Student: What surface does this nanobody cover on its target, an acetyltransferase from Rhizobium?

Tutor: A mostly helical patch with a short stretch of loop, where hydrophobic side chains lie alongside small polar and positively charged ones. Structures and outcomes here are computed rather than measured, with each effect drawn from a comparison of predicted interfaces.

Student: The target sequence is: MGTIFWPKDPLDGNDMTLLTSILRRWCERYQVELTAEESSRKAKELVEWFEFGVKDPVELEELIDDKHWLVGRI

The starting nanobody is: QVQLVESGGGMVQPGGSLRLSCAASGFTFSNYEMSWVRRAPGKGPEWVSDISGKGDYAYYADSVKGRFTISRDNAKNTLYLQMNSLKPEDTALYYCVKIQWRGATLFESWGQGTQVTVSS

Here is the predicted structure of the unmutated complex.
Amino acid sequence: MGTIFWPKDPLDGNDMTLLTSILRRWCERYQVELTAEESSRKAKELVEWFEFGVKDPVELEELIDDKHWLVGRI
Amino acid sequence: QVQLVESGGGMVQPGGSLRLSCAASGFTFSNYEMSWVRRAPGKGPEWVSDISGKGDYAYYADSVKGRFTISRDNAKNTLYLQMNSLKPEDTALYYCVKIQWRGATLFESWGQGTQVTVSS
């Protein structure tokens, strides 16, 4: 994705629940507690990507995966 | 004070069903997403399901999809987990968990848990 999106309206509770589910899968994969500092850094990345305009759960999961290159697409 | 009290656990045969309840107090229940998390003997916590504050969206761990249904009744401040087609591997202490995002940080508040035992 080469297009920069402007921030949208504030995240609603349903958006946050989607992000929670994505973060939970990441935490399971890497054996990280949901409240650990590593999880908090990933949560910030996830929120930033979502606010940038990335809404697809599969893309969001790929963007926060430490083993994937996805940065050049945004 | 946030209080979460789980109930509805018990012993059941494989293939059976149970419905867990969680009574919530001390916060505006409908403003917060809620989770079920379980802990099997000798294992760490395993996420089961999340539900949005309004109850519009729910998410499930792969191991329970199609068998478990999370729901909530915001008028009664109660969270539910309907568990069908239970298996011995579902044996665990089941916790009701309140999730709060503060900025990009998540915080959890946990209940005391209710025991589900599926005897083979």
């Amino acid at each position: 994705m080469g297009t920069i999106f402007w921030p949208k309206d504030p995240l609603d509770g349903n958006d946050m629940t989607l992000l929670t589910s994505i973060l939970r899968r990441w935490c399971e994969r890497y054996q990280v507690e949901l409240t650990a500092e590593e999880s908090s850094r990933k949560a910030k990345e996830l929120v930033e990507w979502f606010e940038f305009g990335v809404k697809d759960p599969v893309e969001l999961e790929e963007l926060i995966d430490d083993k994937h290159w996805l940065v050049g697409r945004i | 004070q946030v209080q979460l009290v789980e109930s509805g656990g018990g012993m059941v045969q494989p293939g059976g069903s149970l419905r867990l309840s969680c009574a919530a107090s001390g916060f505006t229940f409908s403003n917060y997403e809620m989770s079920w998390v379980r802990r099997a003997p000798g294992k760490g916590p395993e996420w089961v399901s999340d539900i949005s504050g309004k109850g519009d969206y729910a998410y499930y761990a792969d191991s329970v999809k199609g068998r478990f249904t999370i729901s909530r009744d915001n008028a009664k401040n109660t969270l539910y987990l309907q568990m069908n087609s239970l298996k011995p591997e579902d044996t665990a202490l089941y916790y009701c968990v309140k999730i709060q995002w503060r900025g990009a940080t998540l915080f959890e508040s946990w209940g005391q848990g209710t025991q589900v035992t599926v005897s083979s």

Numbering runs sequentially along each chain, without an antibody scheme. In the binder's CDR3, Trp101 lies against the target's Met16, Leu19, Ala43 and Val47 and hydrogen-bonds to Thr20. What does Trp101Tyr do?

Tutor: Predicted binding is reduced, and the mutant cannot be placed reliably on the target. Tyrosine's single ring probably covers this hydrophobic patch less fully than the indole. The starting design remains the current lead, which we build on and compare against until a mutant beats it.

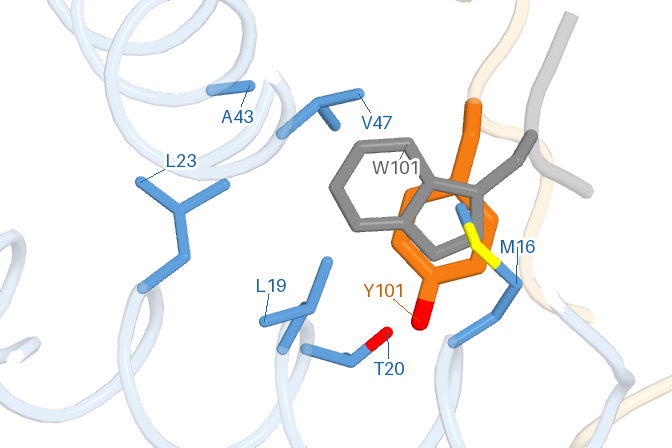
Trp101Tyr is overlaid on the earlier pose near target Met16, Leu19, Thr20, Ala43 and Val47, with the old side chain gray, the new one orange and target residues blue. The close-ups each come from a single predicted structure, whose polar contacts are dashed; the text counts only contacts that most of the models share.

Student: In CDR2, Ser52 hydrogen-bonds to target Asn14 and touches Thr17, while Tyr57 rests against Asn14. How does Ser52Arg/Tyr57Gln fare?

Tutor: Computed binding goes down, with no dependable pose. Arginine may crowd a spot that suits serine, or the tyrosine ring may be missed, but the two effects cannot be separated.

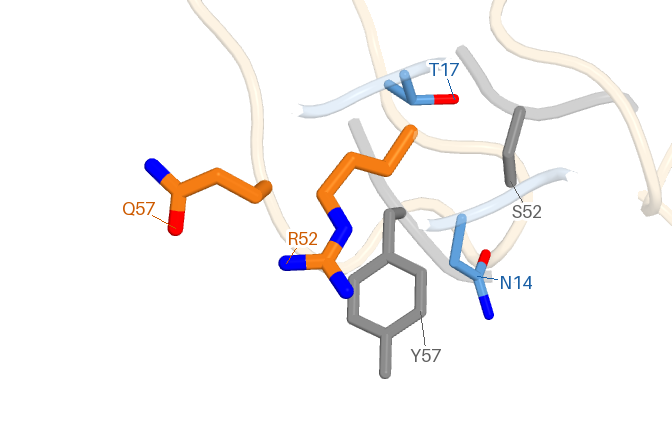
Ser52Arg/Tyr57Gln is shown with target Asn14 and Thr17.

Student: Trp101Phe/Leu106Met changes that tryptophan along with a CDR3 leucine that touches target Leu23 and Leu34. What happens?

Tutor: It gives a predicted loss, and the new contacts are uncertain. Both replacements are hydrophobic, so shape may matter, as may phenylalanine's inability to make the hydrogen bond to Thr20. Either swap could be responsible.

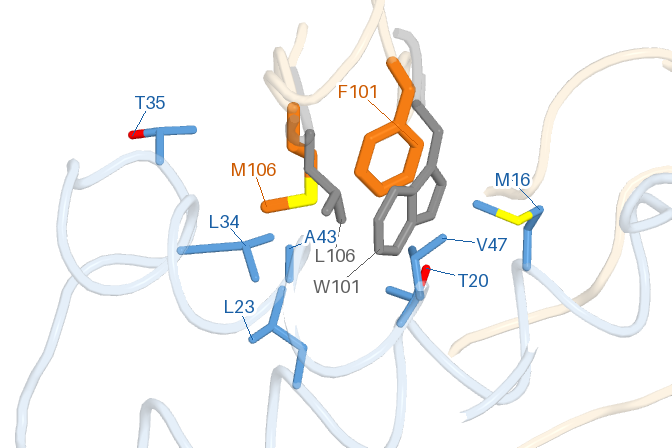
Trp101Phe/Leu106Met is overlaid on the earlier pose near target Met16, Thr20, Leu23, Leu34 and Val47.

Student: Glu33 in CDR1 sits against target Thr17 and Thr20, hydrogen-bonding to both and to the Thr17 backbone. What about Glu33Gln?

Tutor: Predicted binding is improved, and this mutant becomes the current lead. Gln33 still touches both threonines but hydrogen-bonds only to Thr20. A neutral amide is probably cheaper to bury than a carboxylate, which could outweigh the lost hydrogen bonds.

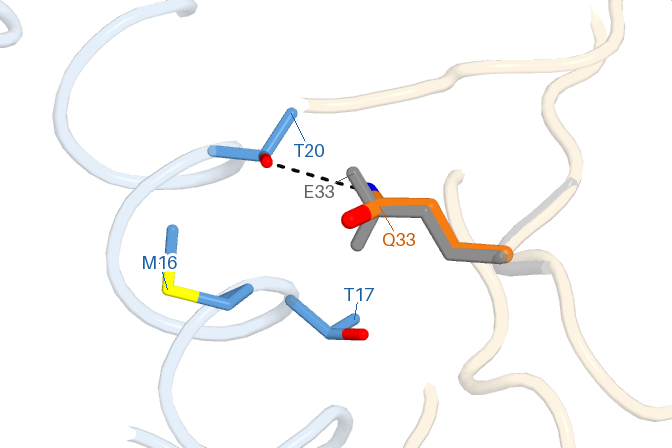
Glu33Gln is shown with target Met16, Thr17 and Thr20.

Student: Gly103 in CDR3 only grazes target Met16. Does Gly103Ala matter?

Tutor: Computed binding goes down, so glycine stays. Alanine makes the same glancing contact, which leaves the result unexplained. The loop may need glycine's backbone freedom.

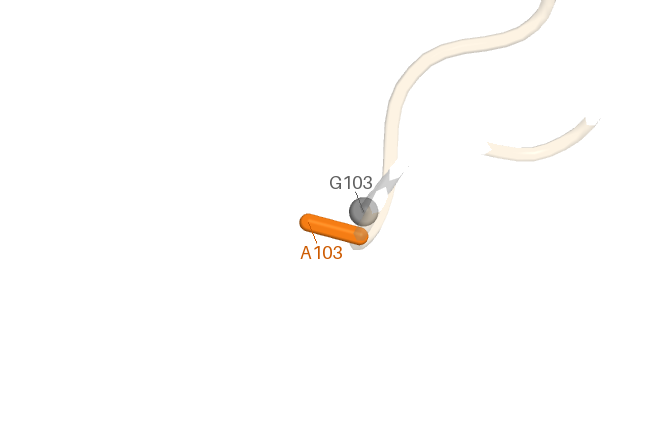
Gly103Ala is shown with no target residue close enough to draw.

Student: Gln33His/Ala104Gln replaces the glutamine on the two threonines and a CDR3 alanine that touches target Lys44. How does it compare?

Tutor: The predicted loss is large, and no trustworthy pose emerges. Histidine brings a rigid ring and glutamine is much longer than alanine, so either might fit poorly.

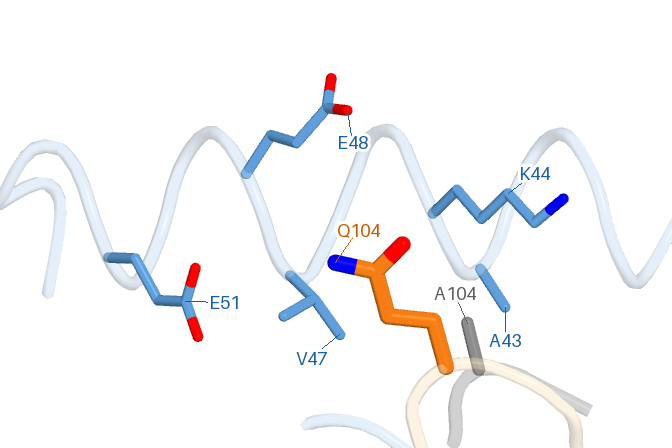
The Ala104Gln swap is shown with target Ala43, Lys44, Val47, Glu48 and Glu51.

Student: Gly53 in CDR2 has no consistent contact with the target. What comes of Gly53Pro?

Tutor: Computed binding goes up, and Pro53 joins Gln33 in the current lead. The proline rests against target Gly13, and the binder's neighbouring Ser52 gains packing against Asn14. Glycine leaves the target backbone exposed for a ring to lie on, and proline may also steady CDR2.

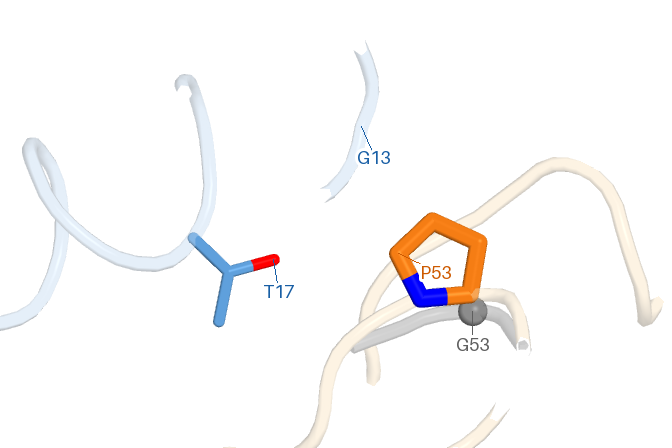
Gly53Pro is shown with target Gly13 and Thr17.

Student: In this lead, Trp101 covers target Met16, Leu19, Thr20, Ala43 and Val47, still hydrogen-bonding to Thr20. What about Trp101Leu?

Tutor: Predicted binding is sharply reduced, and the placement becomes unreliable. Leucine is hydrophobic but lacks the indole's breadth and its hydrogen-bond donor, which probably both count here.

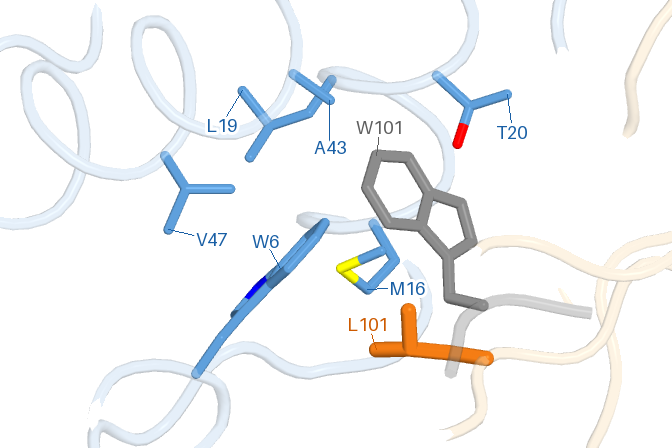
Trp101Leu is shown with target Trp6, Met16, Leu19, Thr20, Ala43 and Val47.

Student: And Gln33His alone, where the glutamine touches target Thr17 and hydrogen-bonds to Thr20?

Tutor: Computed binding goes down steeply, with no credible pose. The ring probably fits badly against the helix. Histidine could therefore account for the earlier double mutant's result, though that doesn't show Ala104Gln to be harmless.

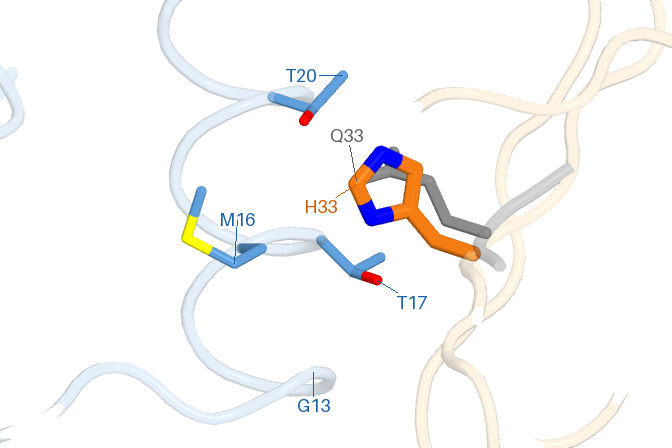
Gln33His is shown with target Gly13, Met16, Thr17 and Thr20.

Student: What if the same glutamine on those threonines is shortened, with Gln33Thr?

Tutor: Predicted binding is essentially unchanged, and the lead keeps Gln33. Thr33 touches and hydrogen-bonds to Thr17 but lets go of Thr20. The binder's Ile99 now meets Thr20, and its Ala104 reaches target Val47. Meanwhile, binder Asp50 loses its packing against target Arg24, and Asn14 loses the packing from Ser52 and a hydrogen bond from binder Asp56. These shifts may roughly cancel.

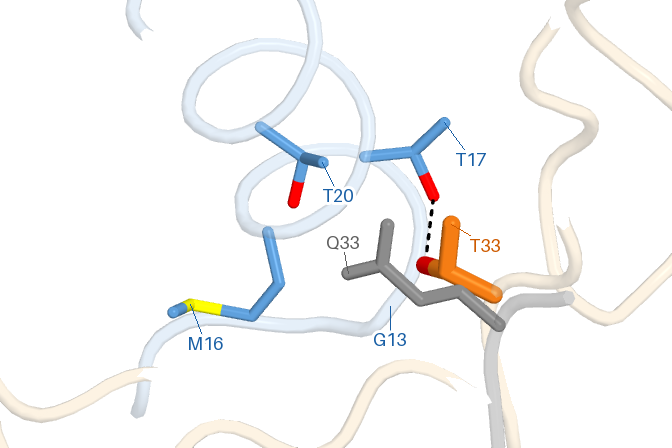
Gln33Thr is shown with target Gly13, Met16, Thr17 and Thr20.

Student: Tyr59 in CDR2 lies across target Thr17, Leu18 and Ser21, while Gly103 has no lasting contact in this lead. What does Tyr59Arg/Gly103Thr do?

Tutor: It brings a large predicted loss and no settled pose. Arginine would replace an aromatic surface with positive charge near target Arg24, and threonine could restrict CDR3. Neither swap can be singled out.

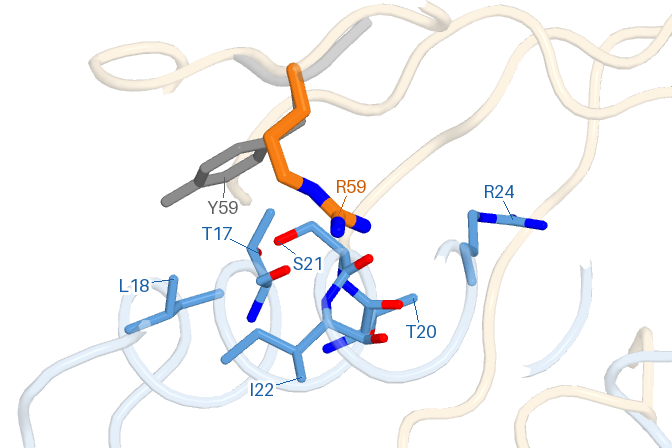
The Tyr59Arg swap is overlaid on the earlier pose near target Thr17, Leu18, Ser21 and Arg24.

Student: Glu108 in CDR3 touches target Thr35 in the current lead. How about Glu108Lys?

Tutor: Predicted binding is greatly reduced, and the lysine's contacts are unclear. Glu108 forms a salt bridge with target Arg24 in the starting design, so a lysine here may be close enough to be repelled.

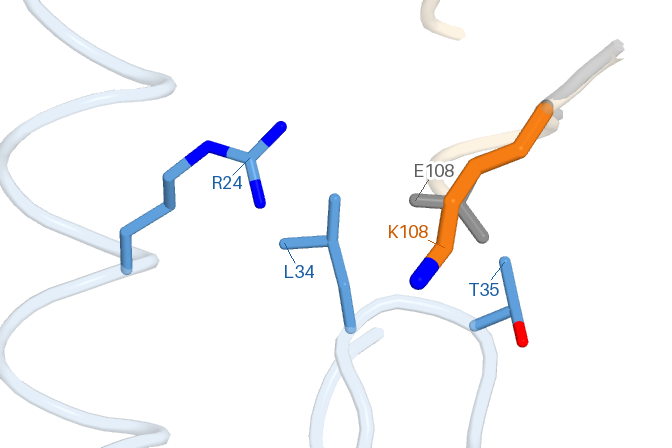
Glu108Lys is overlaid on the earlier pose near target Arg24, Leu34 and Thr35.

Student: Back at the tryptophan spanning the target's patch around Met16 and Val47, what does Trp101Val give?

Tutor: A large predicted loss, without a reliable placement. Valine is probably too short to bridge the patch. Tyrosine and leucine also fall short, which suggests that the whole indole is useful.

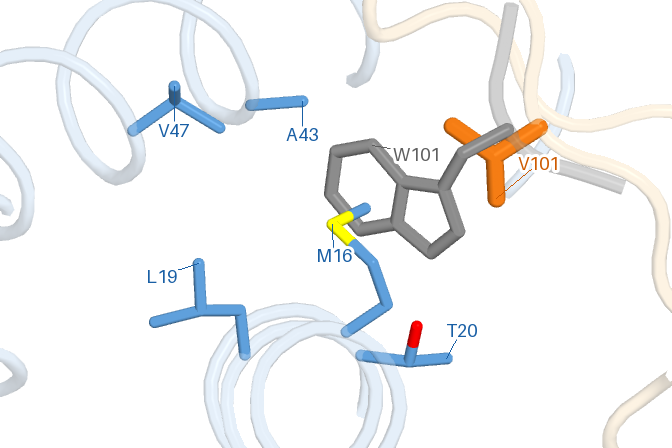
Trp101Val is shown with target Met16, Leu19, Thr20, Ala43 and Val47.

Student: The binder's Leu106 nestles against target Leu23 and Leu34. What happens with Leu106Gln?

Tutor: Computed binding goes down a long way. Gln106 keeps the contact with Leu34 but not Leu23. The likely cost is putting a polar amide in hydrophobic surroundings, where it sheds water without finding good partners.

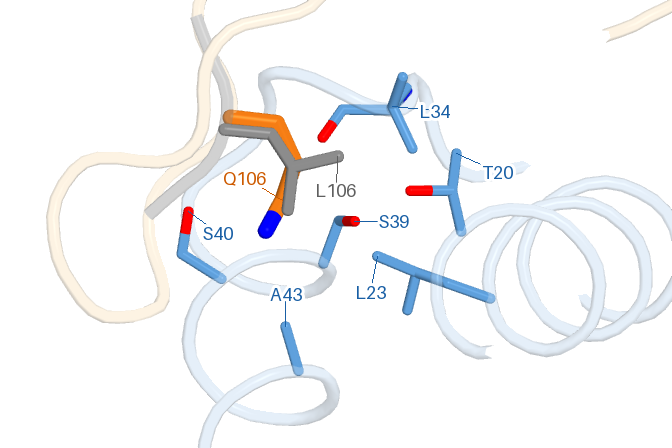
Leu106Gln is shown with target Thr20, Leu23, Leu34, Ser40 and Ala43.

Student: Asp56 in CDR2 hydrogen-bonds to target Asn14. What about Asp56Asn?

Tutor: Predicted binding stays about level, so Asp56 is kept. Asn56 only brushes Asn14, and the binder's Ser52 loses its packing there too. Those contacts seem to contribute little.

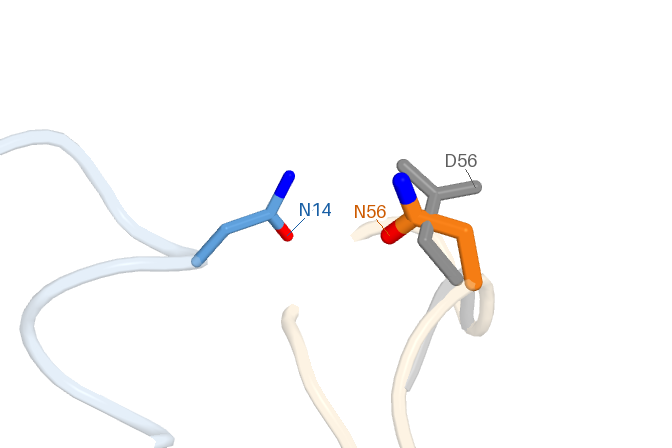
Asp56Asn is shown with target Asn14.

Student: Ile51, also in CDR2, scarcely reaches target Thr17. How does Ile51Val fare?

Tutor: There is no appreciable predicted change, and the lead keeps isoleucine. Valine has the same marginal contact, and as another branched hydrophobic residue it probably plays the same role.

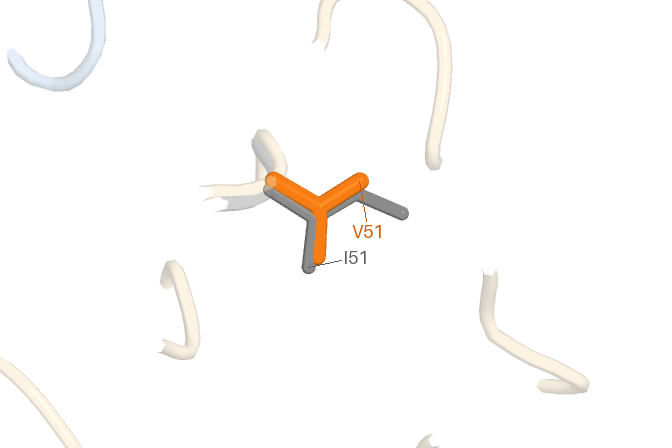
Ile51Val is shown with no target residue close enough to draw.

Student: In CDR3, Gln100 has no stable target contact, while Leu106 touches target Leu23 and Leu34. What does Gln100Glu/Leu106Ile do?

Tutor: It yields a predicted gain, and both swaps enter the current lead. Glu100 also lacks a stable contact, Ile106 touches only Leu34, and the binder's Ala104 picks up target Ala43. So contact with Leu23 appears dispensable when the side chain stays hydrophobic. Isoleucine may let the loop settle differently, or glutamate may suit the positively charged residues at this site, but neither swap can take the credit alone.

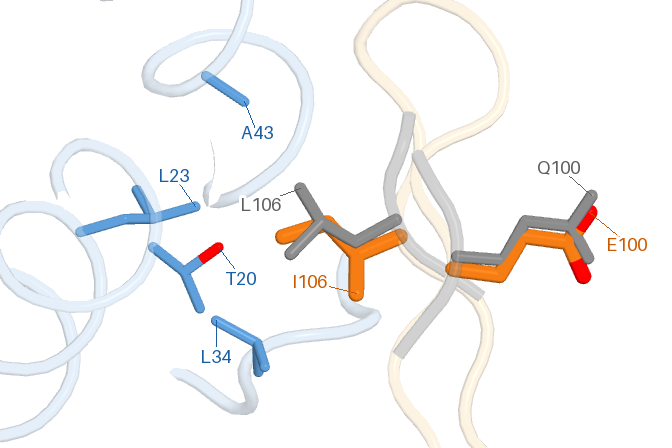
Gln100Glu/Leu106Ile is shown with target Thr20, Leu23, Leu34 and Ala43.

Student: Which design comes out best overall?

Tutor: The one carrying Glu33Gln/Gly53Pro/Gln100Glu/Leu106Ile. Its predicted binding is greatly improved over the start, though confidence in the modelled interface is only moderate.

Its sequence is: QVQLVESGGGMVQPGGSLRLSCAASGFTFSNYQMSWVRRAPGKGPEWVSDISPKGDYAYYADSVKGRFTISRDNAKNTLYLQMNSLKPEDTALYYCVKIEWRGATIFESWGQGTQVTVSS

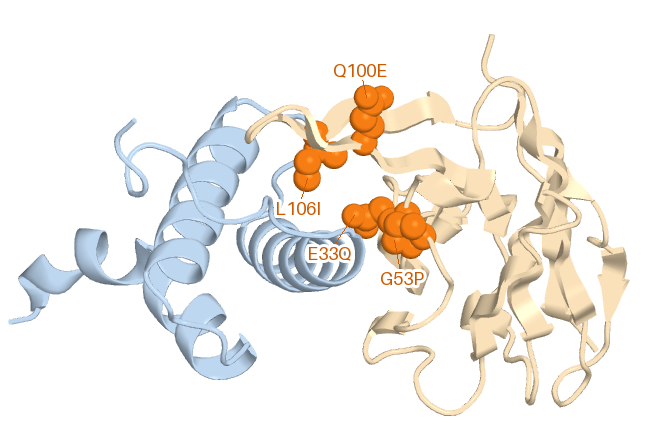
The final complex is shown with the target pale blue, the binder pale orange and the side chains that differ from the start as orange spheres.

Student: So what does this target want from a binder?

Tutor: The predictions favor tryptophan at binder position 101, covering target Met16, Leu19, Ala43 and Val47 and hydrogen-bonding to Thr20. They also favor a neutral glutamine or threonine at 33 facing target Thr17, proline at 53 against target Gly13, and a branched hydrophobic residue at 106 beside target Leu34.

In the final model, target Arg24 is held by the binder's Ser35, Trp47 and a salt bridge from Asp50, while target Arg25 pairs with binder Asp62, although no mutant tests those positions. The binder's Ser52, Tyr57, Tyr59 and Ala104 look worth keeping, but that evidence comes only from double mutants. Conservative swaps at 51 and 56 make little predicted difference.

The predictions argue against a smaller side chain at 101, histidine or glutamate at 33, a polar amide at 106, a positive charge at 108, and giving up the glycine at 103.